# A nanobody against fungal ribosomal protein L38e

The target is fungal L38e, a small protein of the large ribosomal subunit. The site spans two helical stretches and a proline-containing loop, mixing hydrophobic side chains with long, charged ones.

Target sequence: MPREINDIKTFLEISRRKDASSARIKKNKATGQTKFKVRCQRYLYTLAVKDNDKAEKLKQSLPPSLTISETPKKNAKGKRVAKSS

Starting nanobody: QVKLEESGGGLVQAGGSLRLSCAASERISDRYSMAWFRQAPGAEREFVAVINLAFGITYYADSVKGRFTISRDNAKVTVYLQMNNLKREDTAVYFCAVIRNGYIEYEPSEVLYWGQGTQVTVSS

Computed backbone of the complex, before any changes:
């Protein structure tokens, strides 16, 4: 169940929890927003970031222990070869 | 190549306050955090506080929460540690440090650059 988070500090605190296992990053090309999702035991916490520069800095601020995946681009080569993302 | 210089240490009575400063020889990238560690005699260095340079977000060791405040200037060259309500157990050499963002436990082995340290002594 998604749970929306309103600020970057709270989101980073959640990402540092022991039950946080992975993060997904998806940019919405239509709106220019980047959504960050951190998987914890109970919830999938979501933060939307409008600024591309902030999004890159937030990505670099995530704990190194998280498995980070970005949504593959639609035109990415190797789309038919199954890879975890 | 980056050099860190601490200042502001000294002797202070319990209950008193000190403000430490750490000046970097050059601007520190937003990819990093700046932190304070301390080392009491006969002990290992321990984490005190950290500020994420990209977002200004701070974290503190439990032993100093509510008493210490880490901050930075807008140029991201100087980091401060305001220490209030000082106690005898705060006596230590305080080291400024640069560390990559995202580390959870802030171990000394994760530090990229250390300062030389400034002595803080809290008398009863």
């Amino acid at each position: 169940m998604p749970r929306e988070i309103n600020d970057i500090k709270t989101f980073l605190e959640i990402s540092r929890r022991k039950d946080a296992s992975s993060a997904r990053i998806k940019k919405n090309k239509a709106t220019g927003q980047t959504k960050f999702k951190v998987r914890c035991q109970r919830y999938l916490y979501t933060l939307a970031v409008k600024d591309n520069d902030k999004a890159e800095k937030l990505k670099q601020s995530l704990p190194p222990s998280l498995t980070i995946s970005e949504t593959p681009k639609k035109n990415a080569k190797g789309k038919r070869v199954a890879k975890s993302s | 190549q980056v050099k860190l210089e601490e200042s502001g240490g000294g002797l202070v009575q319990a209950g008193g306050s000190l403000r430490l400063s750490c000046a970097a020889s050059e601007r520190i990238s937003d990819r990093y955090s700046m932190a304070w560690f301390r080392q009491a005699p006969g002990a290992e260095r321990e984490f005190v506080a950290v500020i994420n340079l990209a977002f200004g977000i701070t974290y503190y060791a439990d032993s100093v929460k509510g008493r210490f405040t880490i901050s930075r200037d807008n140029a991201k060259v100087t980091v401060y540690l305001q220490m209030n309500n000082l106690k005898r157990e705060d006596t230590a050499v305080y080291f400024c440090a640069v560390i990559r963002n995202g580390y959870i436990e802030y171990e000394p082995s994760e530090v990229l650059y250390w300062g030389q340290g400034t002595q803080v002594t809290v008398s009863s």

Every structure and binding outcome described here is computed rather than measured. Numbering runs sequentially along each chain, without an antibody scheme.

At the start, binder D30 in CDR1 forms a salt bridge with target K57. In CDR2, N52 hydrogen-bonds to target S61, while A54, F55, I57 and Y59 lie across the helices. In CDR3, N101 rests on target S61, and Y103, I104 and Y106 gather around target R16. Each variant is built on and compared with the current lead, initially this design.

## CDR2 across the helices

The variant F55->I + I57->Q + N101->S + Y103->V is predicted to bind far worse. In the lead, binder F55 sits against target I8, K57 and L58, I57 against target I8 and K9, N101 against target S61, and Y103 against target P64. The variant cannot be placed reliably, and the loss cannot be assigned to any one substitution.

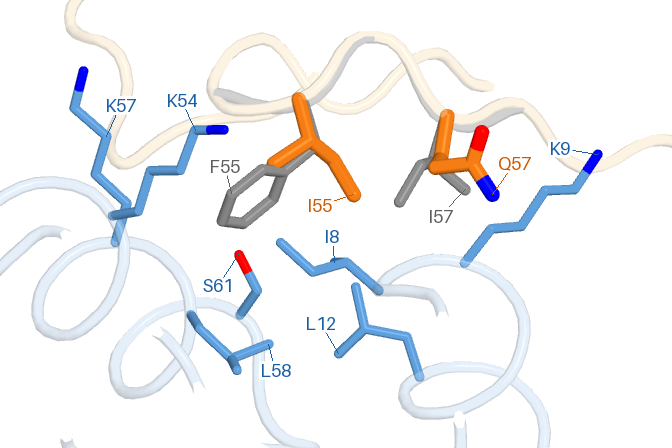
F55->I + I57->Q laid onto the earlier pose, with old side chains gray, new ones orange and target residues, including I8, K9, K57 and L58, blue. Dashes in these pictures mark polar contacts in a single prediction; the description keeps to bonds found in a majority of the models.

With I57->V + Y59->H, predicted binding is reduced. Both side chains shrink, one where it met target I8 and K9, the other where it met target R16. No dependable complex emerges to show which matters.

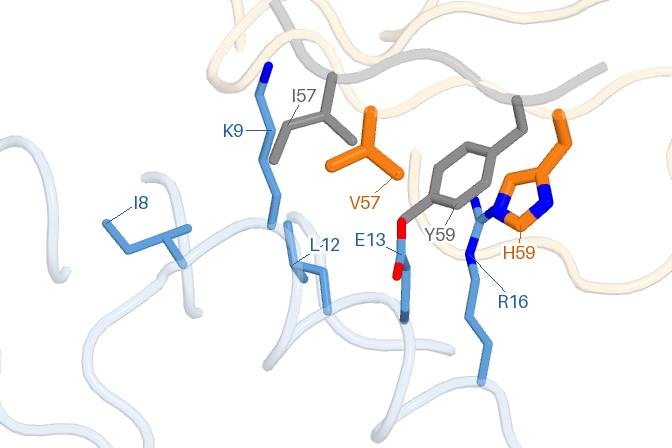
I57->V + Y59->H beside target I8, K9, L12, E13 and R16.

D30->T + Y59->W gives a better predicted binder and becomes the current lead. Binder T30 gives up the salt bridge and only grazes target Q60, but W59 reaches target L12 and E13 as well as R16. Elsewhere, binder N101 gains a hydrogen bond to the target Q60 backbone, and I104 loses its packing against target P63. The broad indole plausibly covers the helix better, though this pair does not isolate its effect.

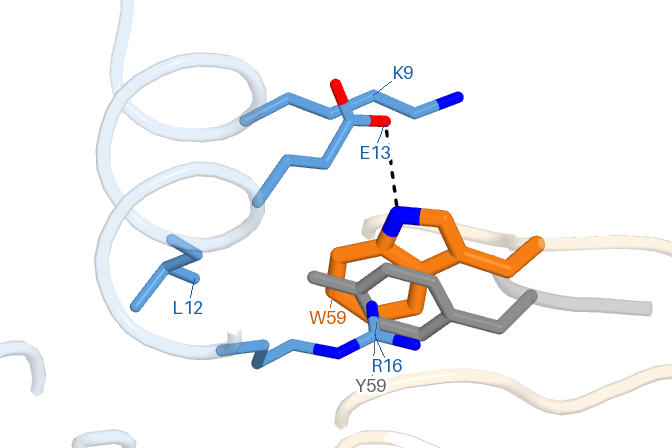
Y59->W with target K9, L12, E13 and R16.

## Around target S61 and R16

N52->K + I104->V is much less likely to bind, by the model. Binder N52 was hydrogen-bonded to target S61, and I104 lay against target R16. A long, positive lysine may fit poorly on this basic surface, but there is no trustworthy pose to check, and the valine may contribute.

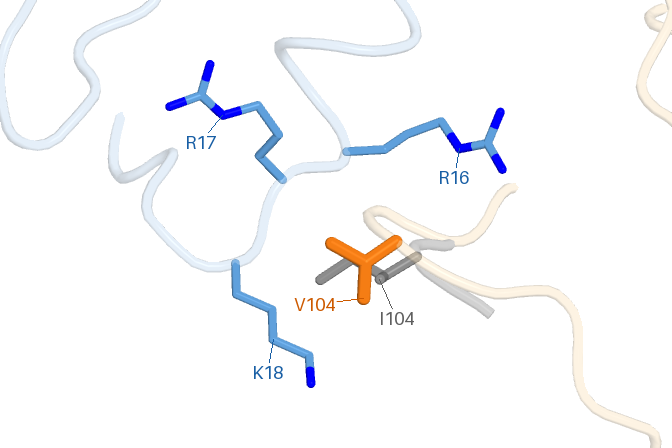
I104->V laid onto the earlier pose, near target R16, R17 and K18.

W59->F is predicted to diminish binding. Phenylalanine keeps the contacts with target E13 and R16 but misses L12, suggesting that tryptophan's second ring supplies useful hydrophobic reach.

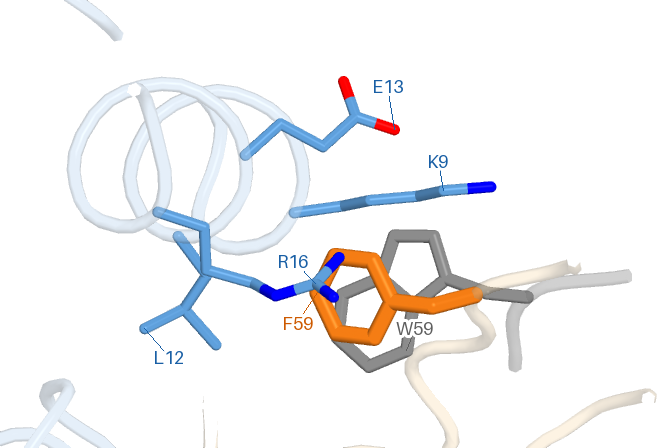
W59->F beside target K9, L12, E13 and R16.

N101->Q makes a far poorer predicted binder. The asparagine rested on target S61 and bonded to the backbone of target Q60; with glutamine, no convincing arrangement is found. Both carry an amide, so the extra methylene probably puts that group out of position.

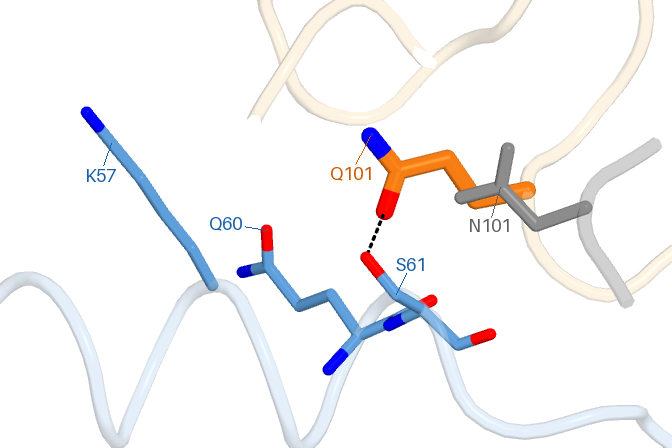
N101->Q near target K57, Q60 and S61.

For G102->V + I104->G, predicted binding is reduced. Binder V102 only brushes target S61, and G104 has no side chain to lay against target R16. Binder W59 also loses that arginine, and N101 loses its hold on target Q60 and S61, so the disturbance seems to spread beyond the substituted positions.

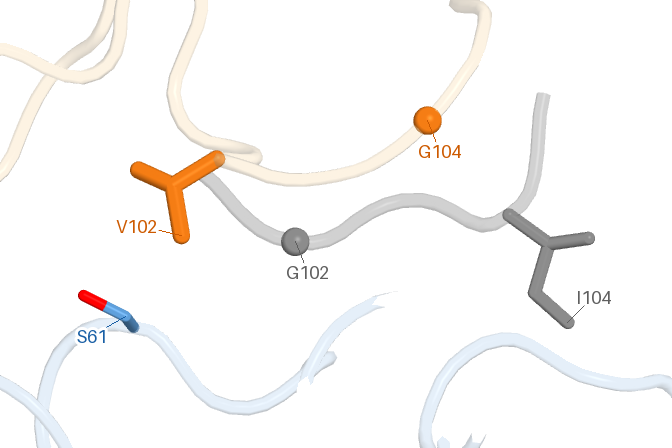
G102->V + I104->G near target S61, with the old binder laid onto the new pose.

N52->F is predicted to bind worse. The ring finds target L12, but the hydrogen bond to target S61 goes, as does the one from binder N101 to target Q60. Added hydrophobic contact apparently does not repay the lost polar ones.

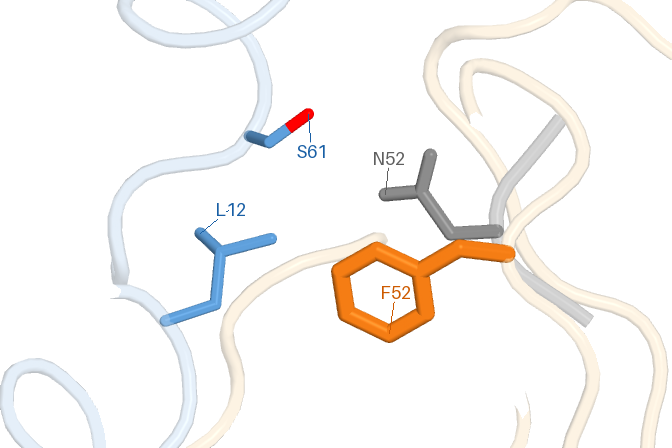
N52->F with target L12 and S61.

## The first helix and the CDR3 loop

I57->V alone is predicted to boost binding and is carried into the current lead. Valine stays against target K9 and lets go of target I8, so the contacts do not explain the gain. The result points to histidine as the likelier liability in the earlier I57->V + Y59->H pair, although the background has since changed.

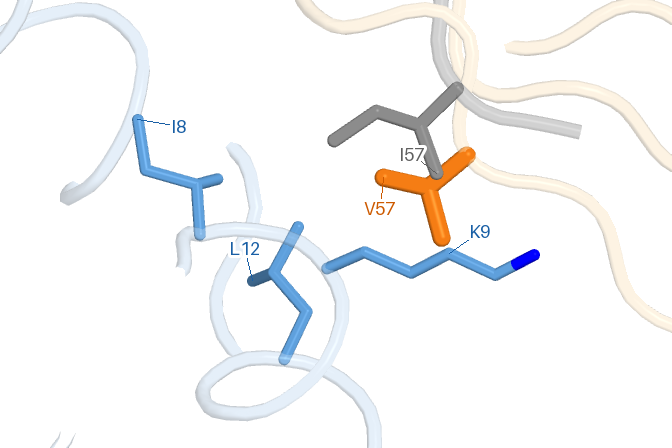
I57->V beside target I8, K9 and L12.

Y106->F yields a poorer predicted binder. Tyrosine both leaned on target R16 and hydrogen-bonded to it, whereas phenylalanine hardly reaches it. The backbone bond from binder Y103 to that arginine also disappears, suggesting that the hydroxyl helps organize this cluster.

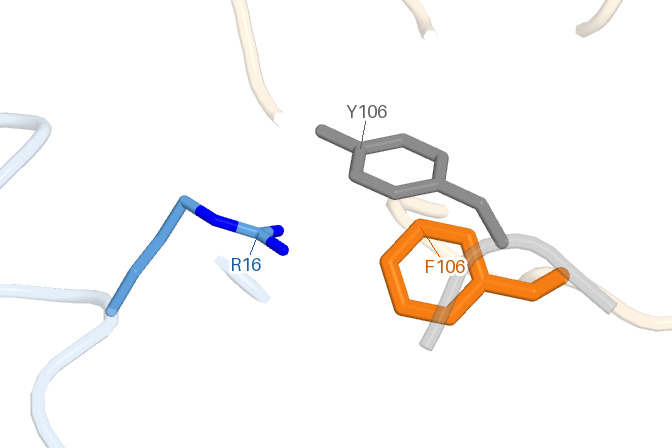
Y106->F next to target R16.

With R31->D + G102->R, predicted binding is sharply reduced. Binder R31 only grazed target Q60, while D31 forms a salt bridge with target K57, which binder T30 now engages too. Binder R102, like the glycine, merely skims the target loop. Meanwhile binder Y103 and Y106 lose their hydrogen bonds to target R16, which may outweigh the CDR1 gains.

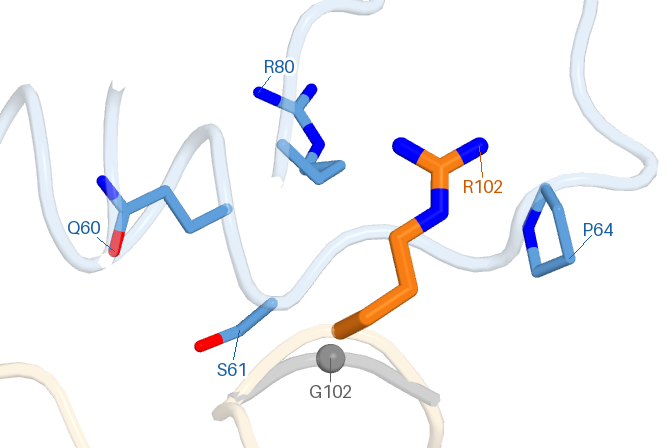
G102->R near target Q60, S61, P64 and R80, with the old binder laid onto the new pose.

W59->Y + I104->S is predicted to bind much worse. Of target L12, E13 and R16, the tyrosine retains only E13, and serine scarcely meets the target arginine that isoleucine covered. Both substitutions remove nonpolar surface from the same helix, a plausible cause.

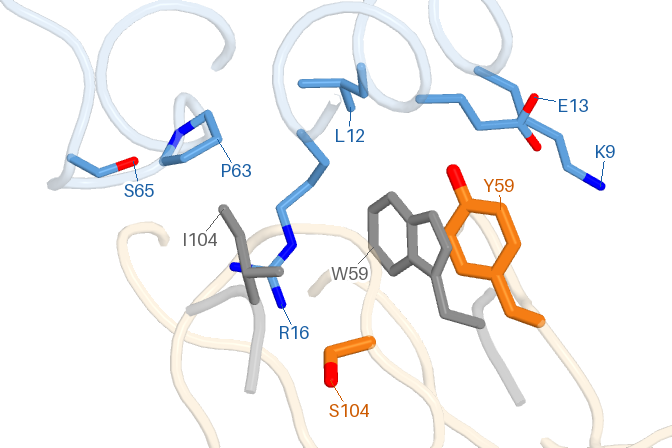
W59->Y + I104->S with target L12, E13, R16 and P63.

By the model, V57->A + I104->V is far less likely to bind. The substitutions trim side chains that rested on target K9 and R16, respectively, and the variant has no reliable placement. Either may now be too short for its partner.

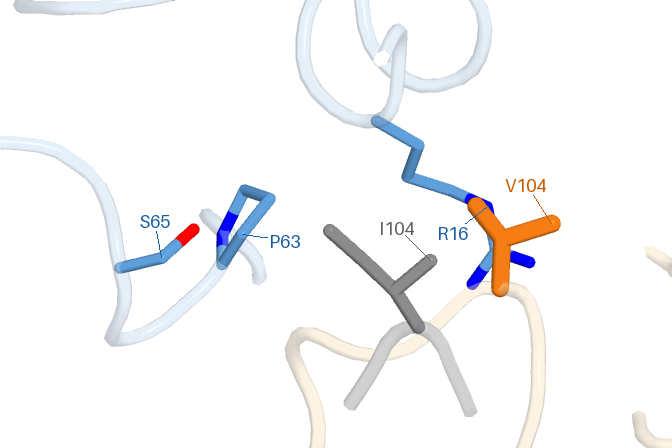
I104->V laid onto the earlier pose, near target R16, P63 and S65.

## Polar and aromatic positions in CDR2

N52->D is predicted to diminish binding greatly. Aspartate has nearly the shape of the asparagine that bonded to target S61, but it is charged and its side chain cannot donate a hydrogen bond. No credible pose results. With phenylalanine and the lysine-containing variant also faring worse, a small neutral amide seems preferred.

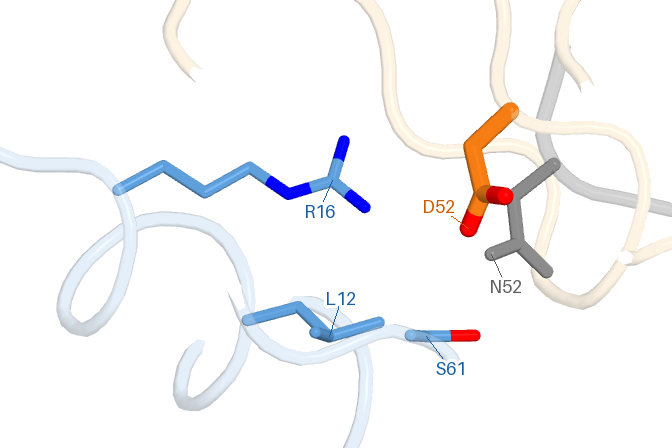
N52->D with target L12, R16 and S61.

The reversion W59->Y is a poorer predicted binder. Tyrosine holds target R16 but releases L12 and E13, and binder F55 picking up target L12 does not make up the difference. This isolates the advantage of tryptophan over the starting residue.

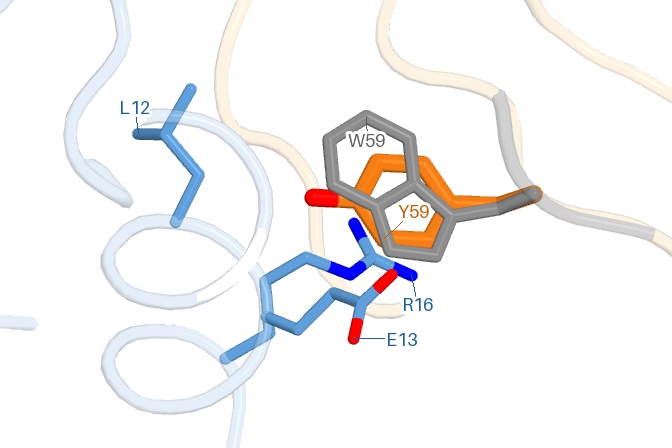
W59->Y beside target L12, E13 and R16.

F55->M + Y106->I is predicted to bind worse. Methionine keeps target I8, K57 and L58 but drops K54, which the lead's F55 also touches. Binder I106 makes no lasting contact, and W59 and Y103 both lose their links to target R16. That loss may be the main cost, despite new contacts from binder T30 to target Q60 and from W59 to target K9.

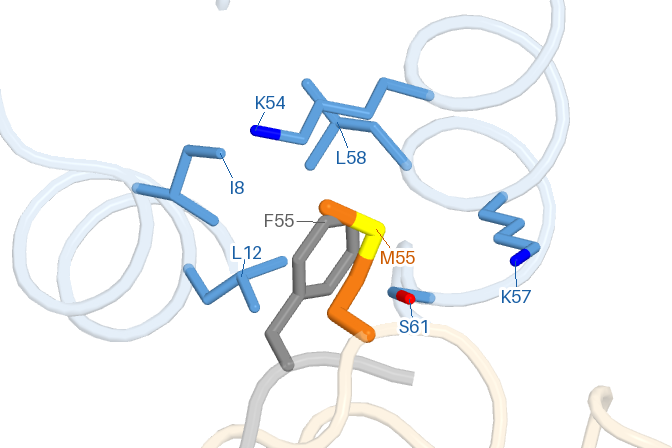
F55->M among target I8, K54, K57 and L58.

## The second helix and the wider interface

With A54->Y + T58->W + E107->R + Y113->N, predicted binding is improved, and all four substitutions enter the current lead. Binder A54 touched only target K57; Y54 lies along target D53, K54 and K57, hydrogen-bonding to D53 and the K54 backbone. Binder W58 settles against target K9, which threonine only grazed, while Y103 loses its backbone bond to target R16. Binder positions 107 and 113 make no stable contact before or after. The new aromatics are therefore the likeliest contributors, though neither is tested alone.

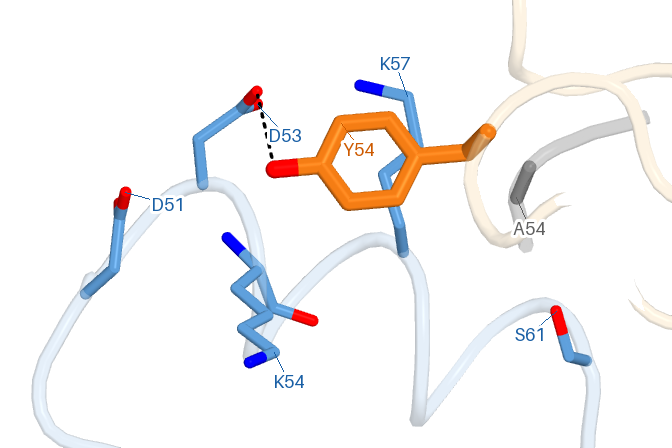
A54->Y with target D51, D53, K54 and K57.

W59->Y + N101->R + Y103->H + Y106->F makes a much poorer predicted binder, with no dependable pose. It alters the side chains meeting target L12, E13, R16, S61 and P64 all at once. The substitutions at binder positions 59 and 106 were each unfavorable alone, and the other two cannot be judged separately.

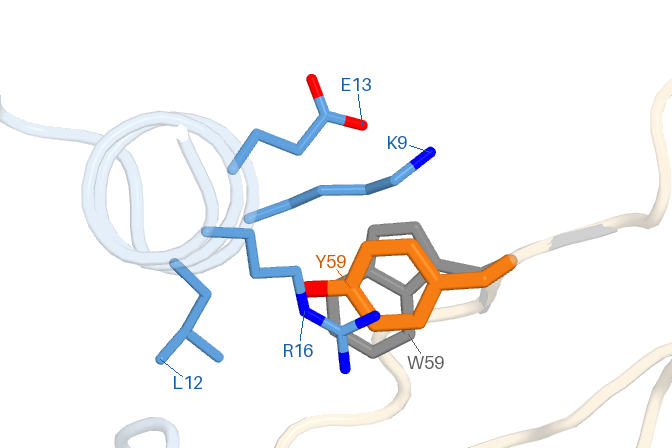
W59->Y laid onto the earlier pose, beside target K9, L12, E13 and R16.

Y54->R + W59->Y + G102->L + I104->L is predicted to bind far worse and cannot be positioned with confidence. It replaces the rings lying on target D53 and L12, adds bulk where glycine skimmed the target loop, and reshapes the side chain against target R16 and P63. Arginine might also be repelled by target K54 and K57, but the causes cannot be separated.

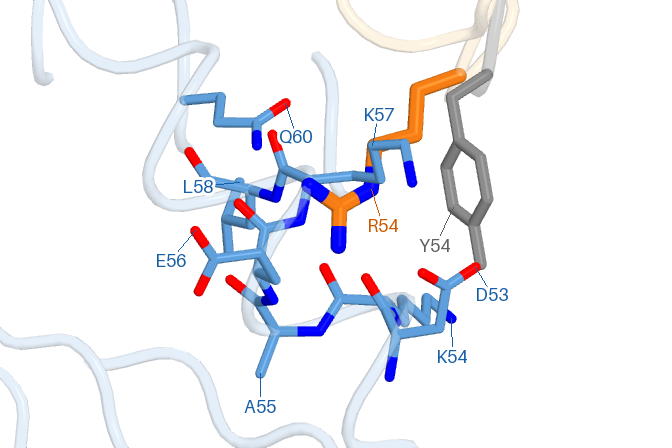
Y54->R laid onto the earlier pose, near target D53, K54, E56 and K57.

## What the target wants from a binder

The best design overall carries D30->T + A54->Y + I57->V + T58->W + Y59->W + E107->R + Y113->N. It is a far better predicted binder than the start, and its interface is modelled with moderate confidence.

Final sequence: QVKLEESGGGLVQAGGSLRLSCAASERISTRYSMAWFRQAPGAEREFVAVINLYFGVWWYADSVKGRFTISRDNAKVTVYLQMNNLKREDTAVYFCAVIRNGYIEYRPSEVLNWGQGTQVTVSS

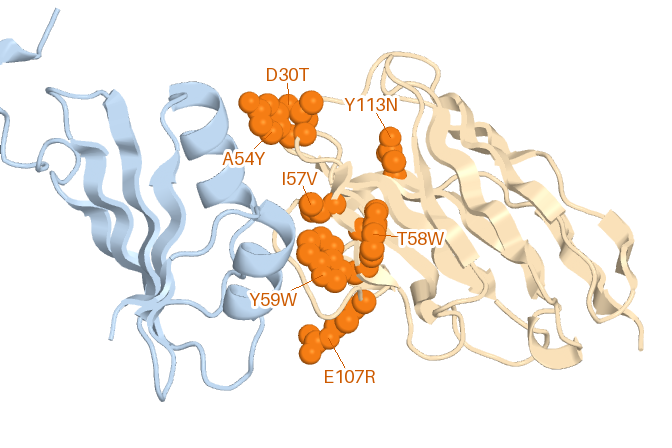
The whole final complex, with the target pale blue, the binder pale orange and side chains that differ from the start as orange spheres.

The predictions favor an aromatic-rich CDR2 spread over both helices, covering hydrophobic residues and the aliphatic stems of lysine and arginine. The clearest case is binder W59, which spans target L12, E13 and R16 and outperforms both phenylalanine and tyrosine. Valine is preferred to isoleucine at binder position 57. Binder F55 on target I8 and L58, Y54 on target D53 and K54, and W58 on target K9 fit the pattern, though their support comes only from combined substitutions.

They also favor precise polar contacts: asparagines at binder positions 52 and 101 around target S61, and the hydroxyl of binder Y106 on target R16, probably helped by I104 alongside. The changes to avoid, by the model, are enlarging either asparagine, placing a charge at position 52, shrinking W59, and stripping contacts from target R16, even in exchange for a salt bridge elsewhere.